# A helical minibinder against the flagellar protein FliT

## The starting design on its target

The starting design is a 65-residue minibinder that lays its second helix along the helices of FliT, a flagellar protein from Azoarcus.

Target: MSALQHFQAMAECAAQMREAAVAHDWDKLTALEKDLAAMRDTARANIDPAGITDAAERETILGLLQQILDDEVTIRSHADPWMESTRKWLAQANRGKAMKNAYSRLDF

Starting binder: PAARLLKALARRGLLSEEEVIKILLAEPQYISRTLRRTTRIIRRIIRLLRGDRDGDRDDFDDRDQ

Here is the predicted structure of the unmutated complex.
């Protein structure tokens, strides 16, 4: 697979992740993230950016990489509220647990 | 669906609240951490494609902390 084809596949994966994040499909987002991470590691290990000397190919790949970064911003904009909602739910549960712990302080 | 099941198991005492907390936070924390790493690697590739010879040393550190 060429470097261009590899970065095209990464950009498509990131776009699908963006769609999953917008739809709040966290199971799909998680599965796609594993695919993107594998592609990232493959690119790091096997693609030498200095070896991409054709100017048109270089500009195309730069555009694909910027597209991935832009999609990651959108993904974070949905995933960060997901984490915060989980924390709020946990804080409400801990508030009830803290009341129980206040009653049980004498157990020491 | 999975979160709903975990909450039901915790209410029935089959999982502790701390176990549910750990499970529910694991995936958002994992996604945040691994997206950050992906961003770092992509920014390094961009710099190398632009011919930035001096600016990529700090981006080579891919060690988990």
């Amino acid at each position: 697979m060429s470097a261009l084809q590899h970065f095209q596949a990464m950009a498509e994966c990131a776009a699908q992740m963006r769609e999953a994040a917008v739809a709040h499909d966290w199971d799909k987002l998680t599965a796609l993230e594993k695919d993107l991470a594998a592609m990232r590691d493959t690119a790091r290990a096997n693609i030498d950016p200095a070896g991409i000397t054709d100017a048109a190919e270089r500009e195309t790949i730069l555009g694909l990489l910027q597209q991935i970064l832009d999609d990651e911003v959108t993904i974070r904009s949905h995933a960060d509220p997901w984490m915060e909602s989980t924390r709020k739910w946990l804080a409400q549960a801990n508030r009830g647990k803290a009341m129980k712990n206040a009653y049980s302080r004498l157990d020491f | 669906p999975a979160a709903r099941l975990l909450k039901a198991l915790a209410r029935r005492g089959l999982l502790s609240e701390e176990e549910v907390i750990k499970i529910l936070l694991a995936e958002p924390q994992y996604i945040s951490r691994t997206l950050r790493r992906t961003t770092r690697i992509i920014r390094r590739i961009i710099r190398l494609l632009r011919g930035d010879r001096d600016g990529d040393r700090d981006d080579f550190d891919d060690r988990d902390q």

At one end of this helix, binder Ile21, Leu25 and Pro28 rest on the target stretch from Trp82 to Leu90. The middle crosses charged ground, including target Glu33, Arg40, Glu72 and Arg76. At the other end, binder Ile42, Ile45, Ile46 and Leu49 cover a hydrophobic patch around target Leu62 and Leu65.

All the structures and effects described here are predictions from a model, with no experiment behind them. Each mutant is built on the running best and compared with it.

## The Leu90 end and the middle of the helix

With Leu25Ile, predicted binding is unchanged. The binder's leucine lies against target Thr86, Arg87 and Leu90, whereas isoleucine only grazes Thr86 and Leu90. Close packing here seems dispensable, and the starting design remains the running best.

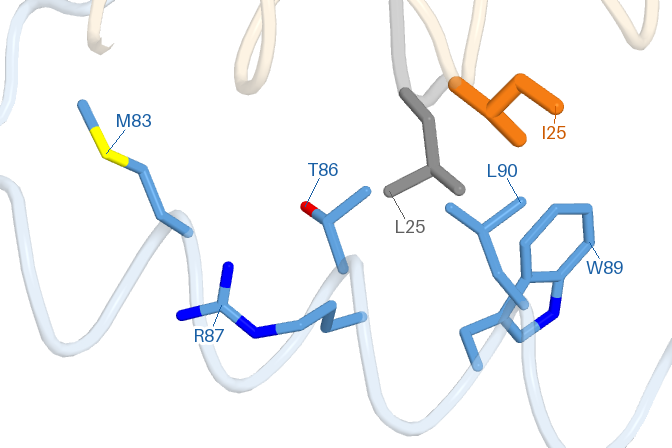
Leu25Ile near target Thr86, Arg87 and Leu90, with the old side chain in gray, the new one in orange and target residues in blue. Here and below, any dashes link polar atoms that lie close in one sampled model; the description keeps to bonds found in a majority of the models.

Gln29Glu is expected to leave affinity about where it was. The glutamine merely brushes target Met83. Glutamate also approaches target Arg87 but forms no salt bridge, which may be why its charge adds nothing. It is not kept.

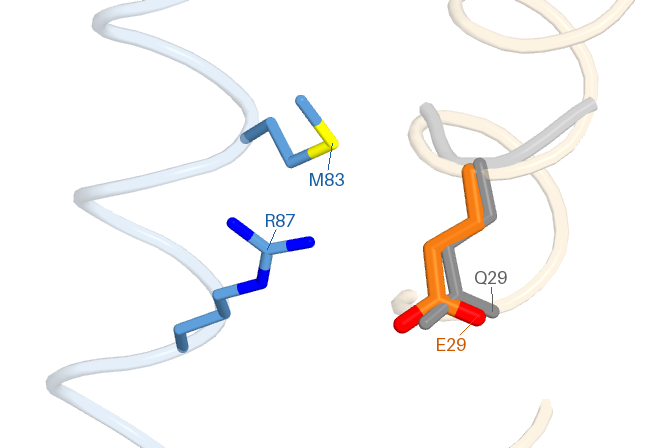
Gln29Glu beside target Met83 and Arg87.

Leu25Ile/Asp62Tyr makes no real difference to predicted binding and is set aside. This time isoleucine sits against target Thr86 and Arg87. In the binder's tail, tyrosine reduces a salt bridge with target Arg44 to a glancing contact, suggesting that this ion pair contributes little.

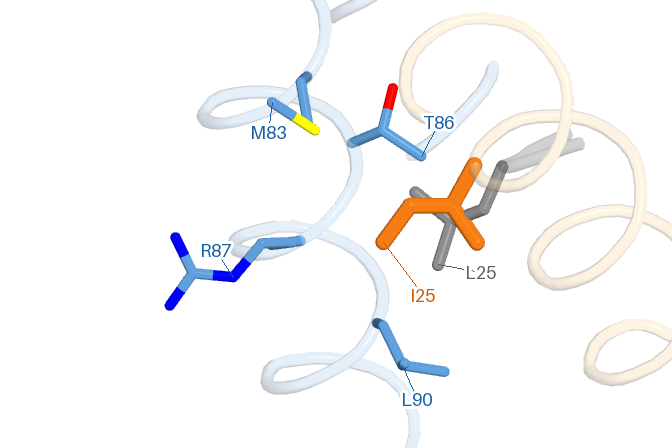
Leu25Ile with target Met83, Thr86, Arg87 and Leu90.

Leu35Val is, by the model, about as likely to bind as the start. The shorter side chain still meets target Glu72 and Arg76, though the backbone hydrogen bond to Arg76 goes, as does the one from binder Thr39 to Glu72. Leucine stays for now.

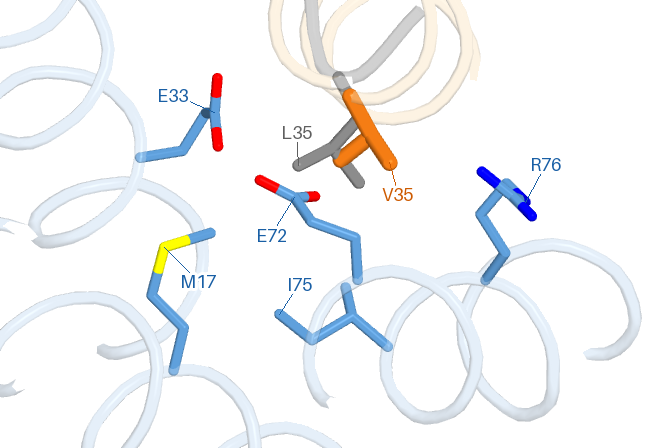
Leu35Val among target Met17, Glu72, Ile75 and Arg76.

## Around target Asp27 and Arg40

Glu27Arg is predicted to improve binding and becomes the running best. The binder's glutamate rests on target Thr30 and Trp82 but sits close to another negative charge, target Asp27. Arginine forms a salt bridge with that aspartate. Turning repulsion into attraction is the likely source of the gain.

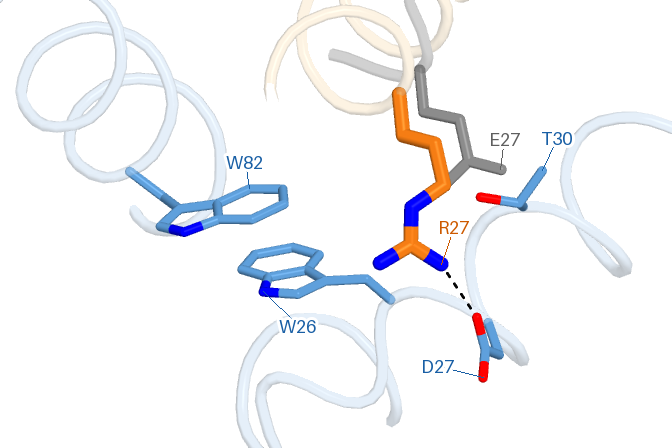
Glu27Arg near target Asp27, Thr30 and Trp82.

Thr38Val/Asp52Leu is expected to reduce affinity severely, and the model no longer places the binder reliably. Binder Thr38 lies against target Leu36 and hydrogen-bonds to target Arg40; valine has a similar shape but no hydroxyl. That missing group is a plausible cause, although Asp52Leu, at a loop position with no steady target contact, could also contribute. Both are discarded.

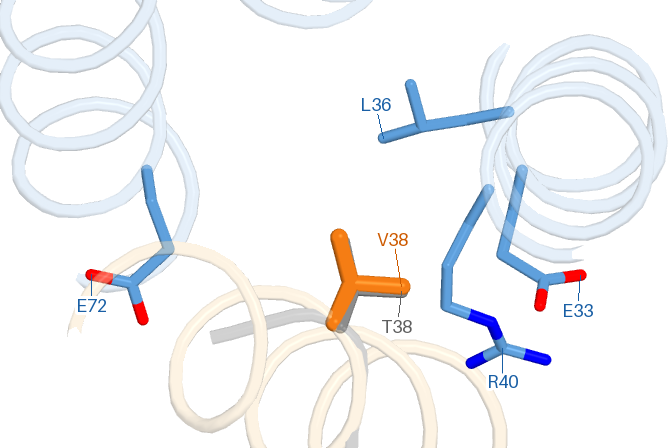
Thr38Val with target Glu33, Leu36, Arg40 and Glu72.

With Ala2Phe/Ala3Thr, predicted affinity rises, and the pair is carried forward. Neither position, in the binder's first helix, touches the target consistently before or after. Binder Lys22 now leans on target Leu90, and binder Arg27 settles against target Asp27. The effect may be indirect, since the replaced residues' own contacts do not explain it.

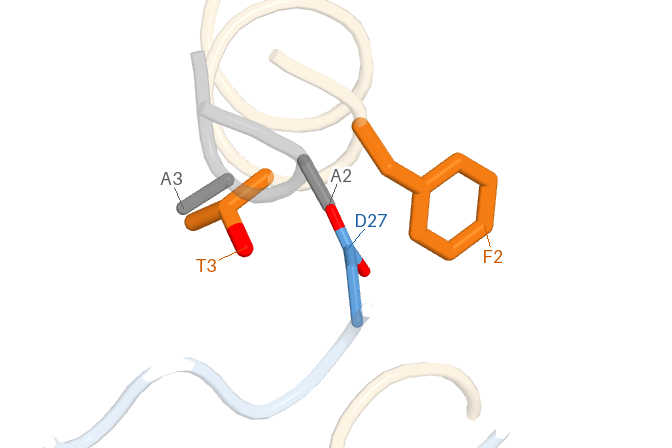
Ala2Phe/Ala3Thr shown with target Asp27.

Arg27His/Ile42Thr is far less likely to bind, by the model, which finds no dependable arrangement for the complex. Histidine is shorter than arginine and mostly neutral, a poor substitute in the salt bridge to target Asp27. Threonine puts a hydroxyl where isoleucine meets target Leu65, Ile68 and Leu69. Either change could be responsible, and neither is kept.

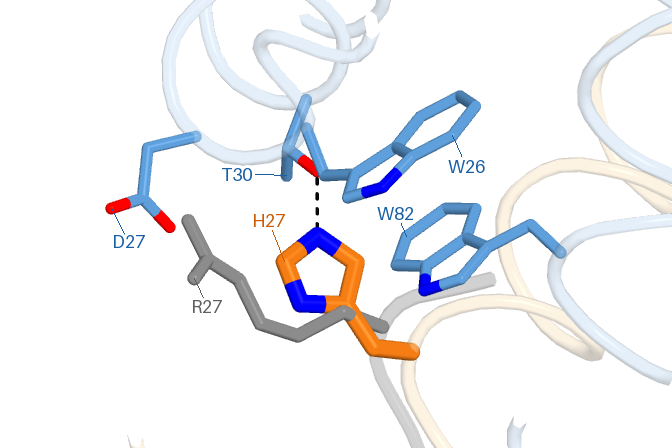
Arg27His near target Trp26, Asp27, Thr30 and Trp82.

For Leu25Ile/Arg27Asn, predicted binding is reduced, so the mutant is dropped. The binder shifts on the target, and both positions lose steady contact: Leu25 had rested on target Thr86 and Arg87, and Arg27 on target Asp27 and Trp82. Because Leu25Ile alone was neutral in the starting design, the lost salt bridge is the likelier cause.

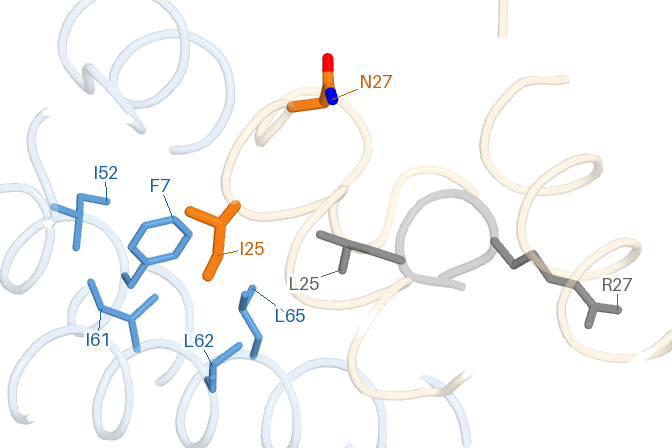
Leu25Ile/Arg27Asn, with the old binder laid onto the new pose and target Phe7, Ile52, Ile61, Leu62 and Leu65 drawn.

## The Leu65 and Trp82 patches

Tyr30Met/Ile46Ala is predicted to impair binding and is not retained. Binder Tyr30 only skims target Glu33 and Lys34, and methionine makes no lasting contact. Ile46 sits snugly on target Leu62 and Leu65, which alanine can hardly reach. Lost hydrophobic cover is the more obvious explanation, though the replacements are not separated.

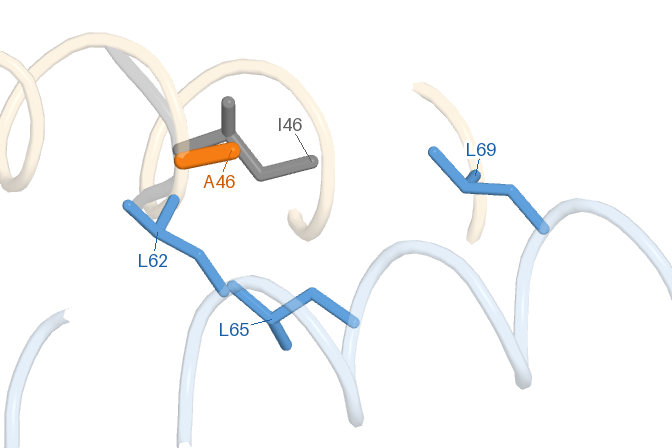
Ile46Ala over target Leu62, Leu65 and Leu69.

With Pro28Leu/Thr34Ser, predicted affinity rises sharply, giving a new running best. Leucine keeps proline's contacts with target Trp82 and Met83 and extends to Trp26 and Ala79. Serine preserves threonine's hydrogen bond to target Glu33, and its backbone bonds to target Arg40. Binder Thr3 also gains a backbone hydrogen bond to target Asp27. Fuller packing in the tryptophan pocket is an appealing explanation, but the credit belongs to the pair.

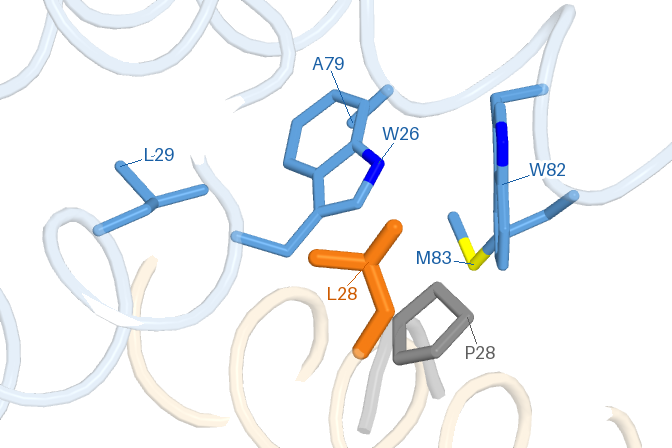
Pro28Leu among target Trp26, Ala79, Trp82 and Met83.

Ile45Val/Arg50Glu leaves predicted binding much the same and is not adopted. Valine loses target Phe7 but holds on to Pro49 and Leu65. Glutamate lies against target Leu62 just as arginine does, so that contact probably depends on the side chain's carbon stem more than its charge.

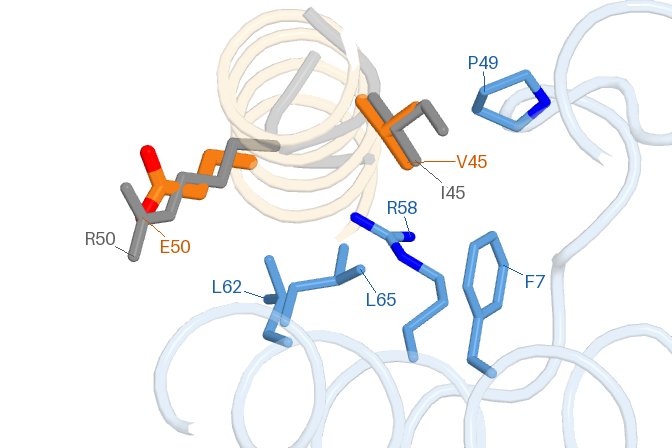
Ile45Val/Arg50Glu with target Phe7, Pro49, Leu62 and Leu65.

Predicted affinity falls with Arg27Ser/Leu28Tyr, and the running best stands. Serine gives up the salt bridge to target Asp27 and the hydrogen bond to target Thr30. Tyrosine stays on target Ala79 and Met83 and hydrogen-bonds to Asp80, but leaves both tryptophans. The new bond apparently cannot make up for the combined losses.

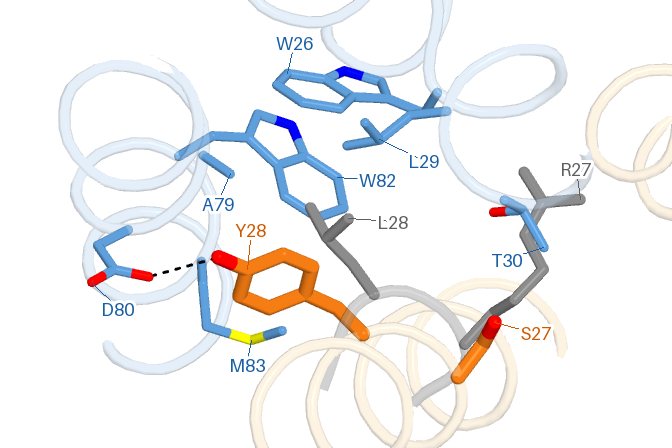
Arg27Ser/Leu28Tyr near target Trp26, Thr30, Asp80, Trp82 and Met83.

Arg37Trp/Ile45Val has no clear effect on expected affinity and is left behind. Binder Arg37 sits near the like charges of target Arg40 and Arg44, while tryptophan lies against both without that repulsion. Valine again loses target Phe7. The effects could cancel, but both may simply be small.

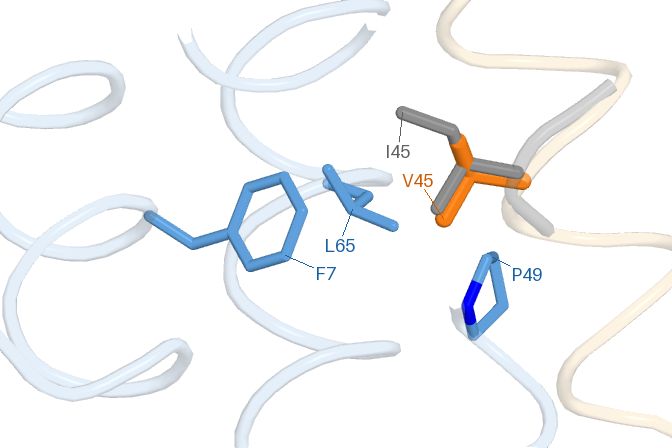
Ile45Val beside target Phe7, Pro49 and Leu65.

## Around target Met17, Glu33 and Trp89

With Ile31Val/Leu35Met, predicted binding is improved, and this becomes the running best. Valine keeps isoleucine's contacts with target Thr30 and Glu33. Binder Leu35 by now rests on target Met17 and Glu33, whereas methionine spans Met17, Glu72, Ile75 and Arg76. Its long, flexible chain may fit this recess better, though Ile31Val could share in the gain.

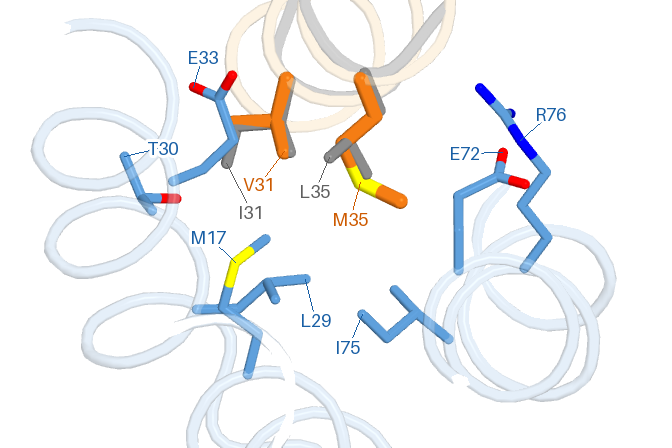
Ile31Val/Leu35Met among target Met17, Thr30, Glu33, Glu72, Ile75 and Arg76.

Glu18Ala/Asp61Pro is predicted neither to improve nor to impair binding, and is not kept. Binder Glu18 only grazes target Trp89, Leu90, Ala93 and Asn94, while alanine tucks against Trp89. Position 61, in the tail, has no steady contact in either form. Both seem peripheral.

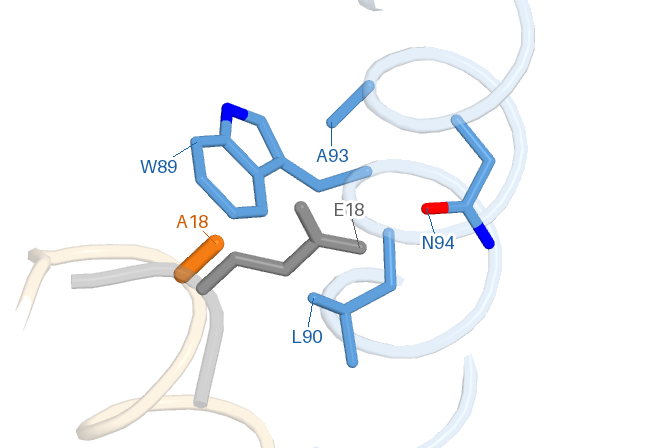
Glu18Ala near target Trp89, Leu90, Ala93 and Asn94.

For Ser34Lys/Arg36Glu, expected affinity holds level, so the running best is unchanged. Lysine trades serine's hydrogen bonds to target Glu33 and Arg40 for a salt bridge with Glu33. Glutamate removes the like-charge pairing with target Arg76 but scarcely reaches that residue. Better-matched charges evidently do not guarantee a predicted gain.

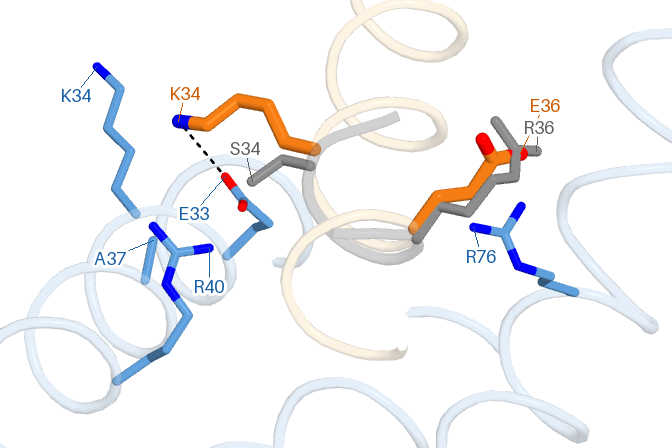
Ser34Lys/Arg36Glu with target Glu33, Arg40 and Arg76.

## The whole interface

The best design overall carries Ala2Phe/Ala3Thr/Glu27Arg/Pro28Leu/Ile31Val/Thr34Ser/Leu35Met. It is predicted to bind far better than the start, and the model is confident of its interface.

Final binder: PFTRLLKALARRGLLSEEEVIKILLARLQYVSRSMRRTTRIIRRIIRLLRGDRDGDRDDFDDRDQ

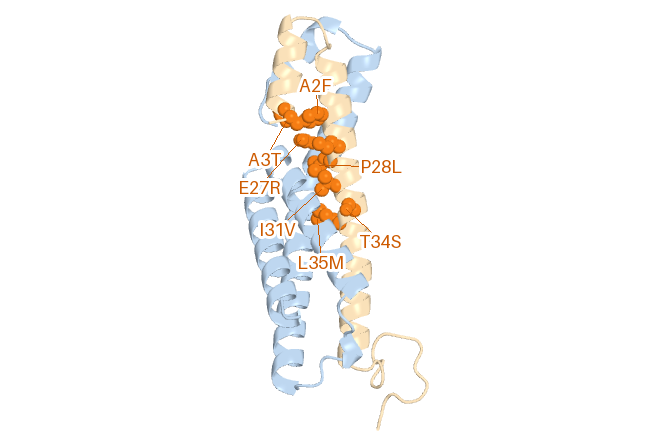
The final complex, with the target in pale blue, the binder in pale orange and side chains that differ from the start as orange spheres.

## What FliT wants from a binder

The predictions favor a long helix with hydrophobic contacts at both ends. At binder position 27 they favor arginine, paired with target Asp27; this is the only gain traced to a single replacement. Next to it, they favor leucine at 28 for the pocket of target Trp26, Trp82 and Met83, introduced together with serine at 34. Methionine at 35, alongside valine at 31, suits the recess by target Met17 and Ile75. Phe2 and Thr3 are favored as a pair, with Thr3 hydrogen-bonding to target Asp27 in the final model.

Binder Thr38 is best left with its hydroxyl for target Arg40, and Ile42 and Ile46 as bulky hydrophobes against the Leu65 patch, although each was changed only in a double mutant. Binder Leu49 covers the same patch but was never varied. The replacements tried at binder positions 18, 29, 36, 37, 45, 50, 61 and 62 suggest more freedom there.

The predictions argue against an acidic residue facing target Asp27. With less certainty, they also disfavor short or neutral residues at binder position 27, tyrosine at 28, and small or polar side chains at 42 and 46.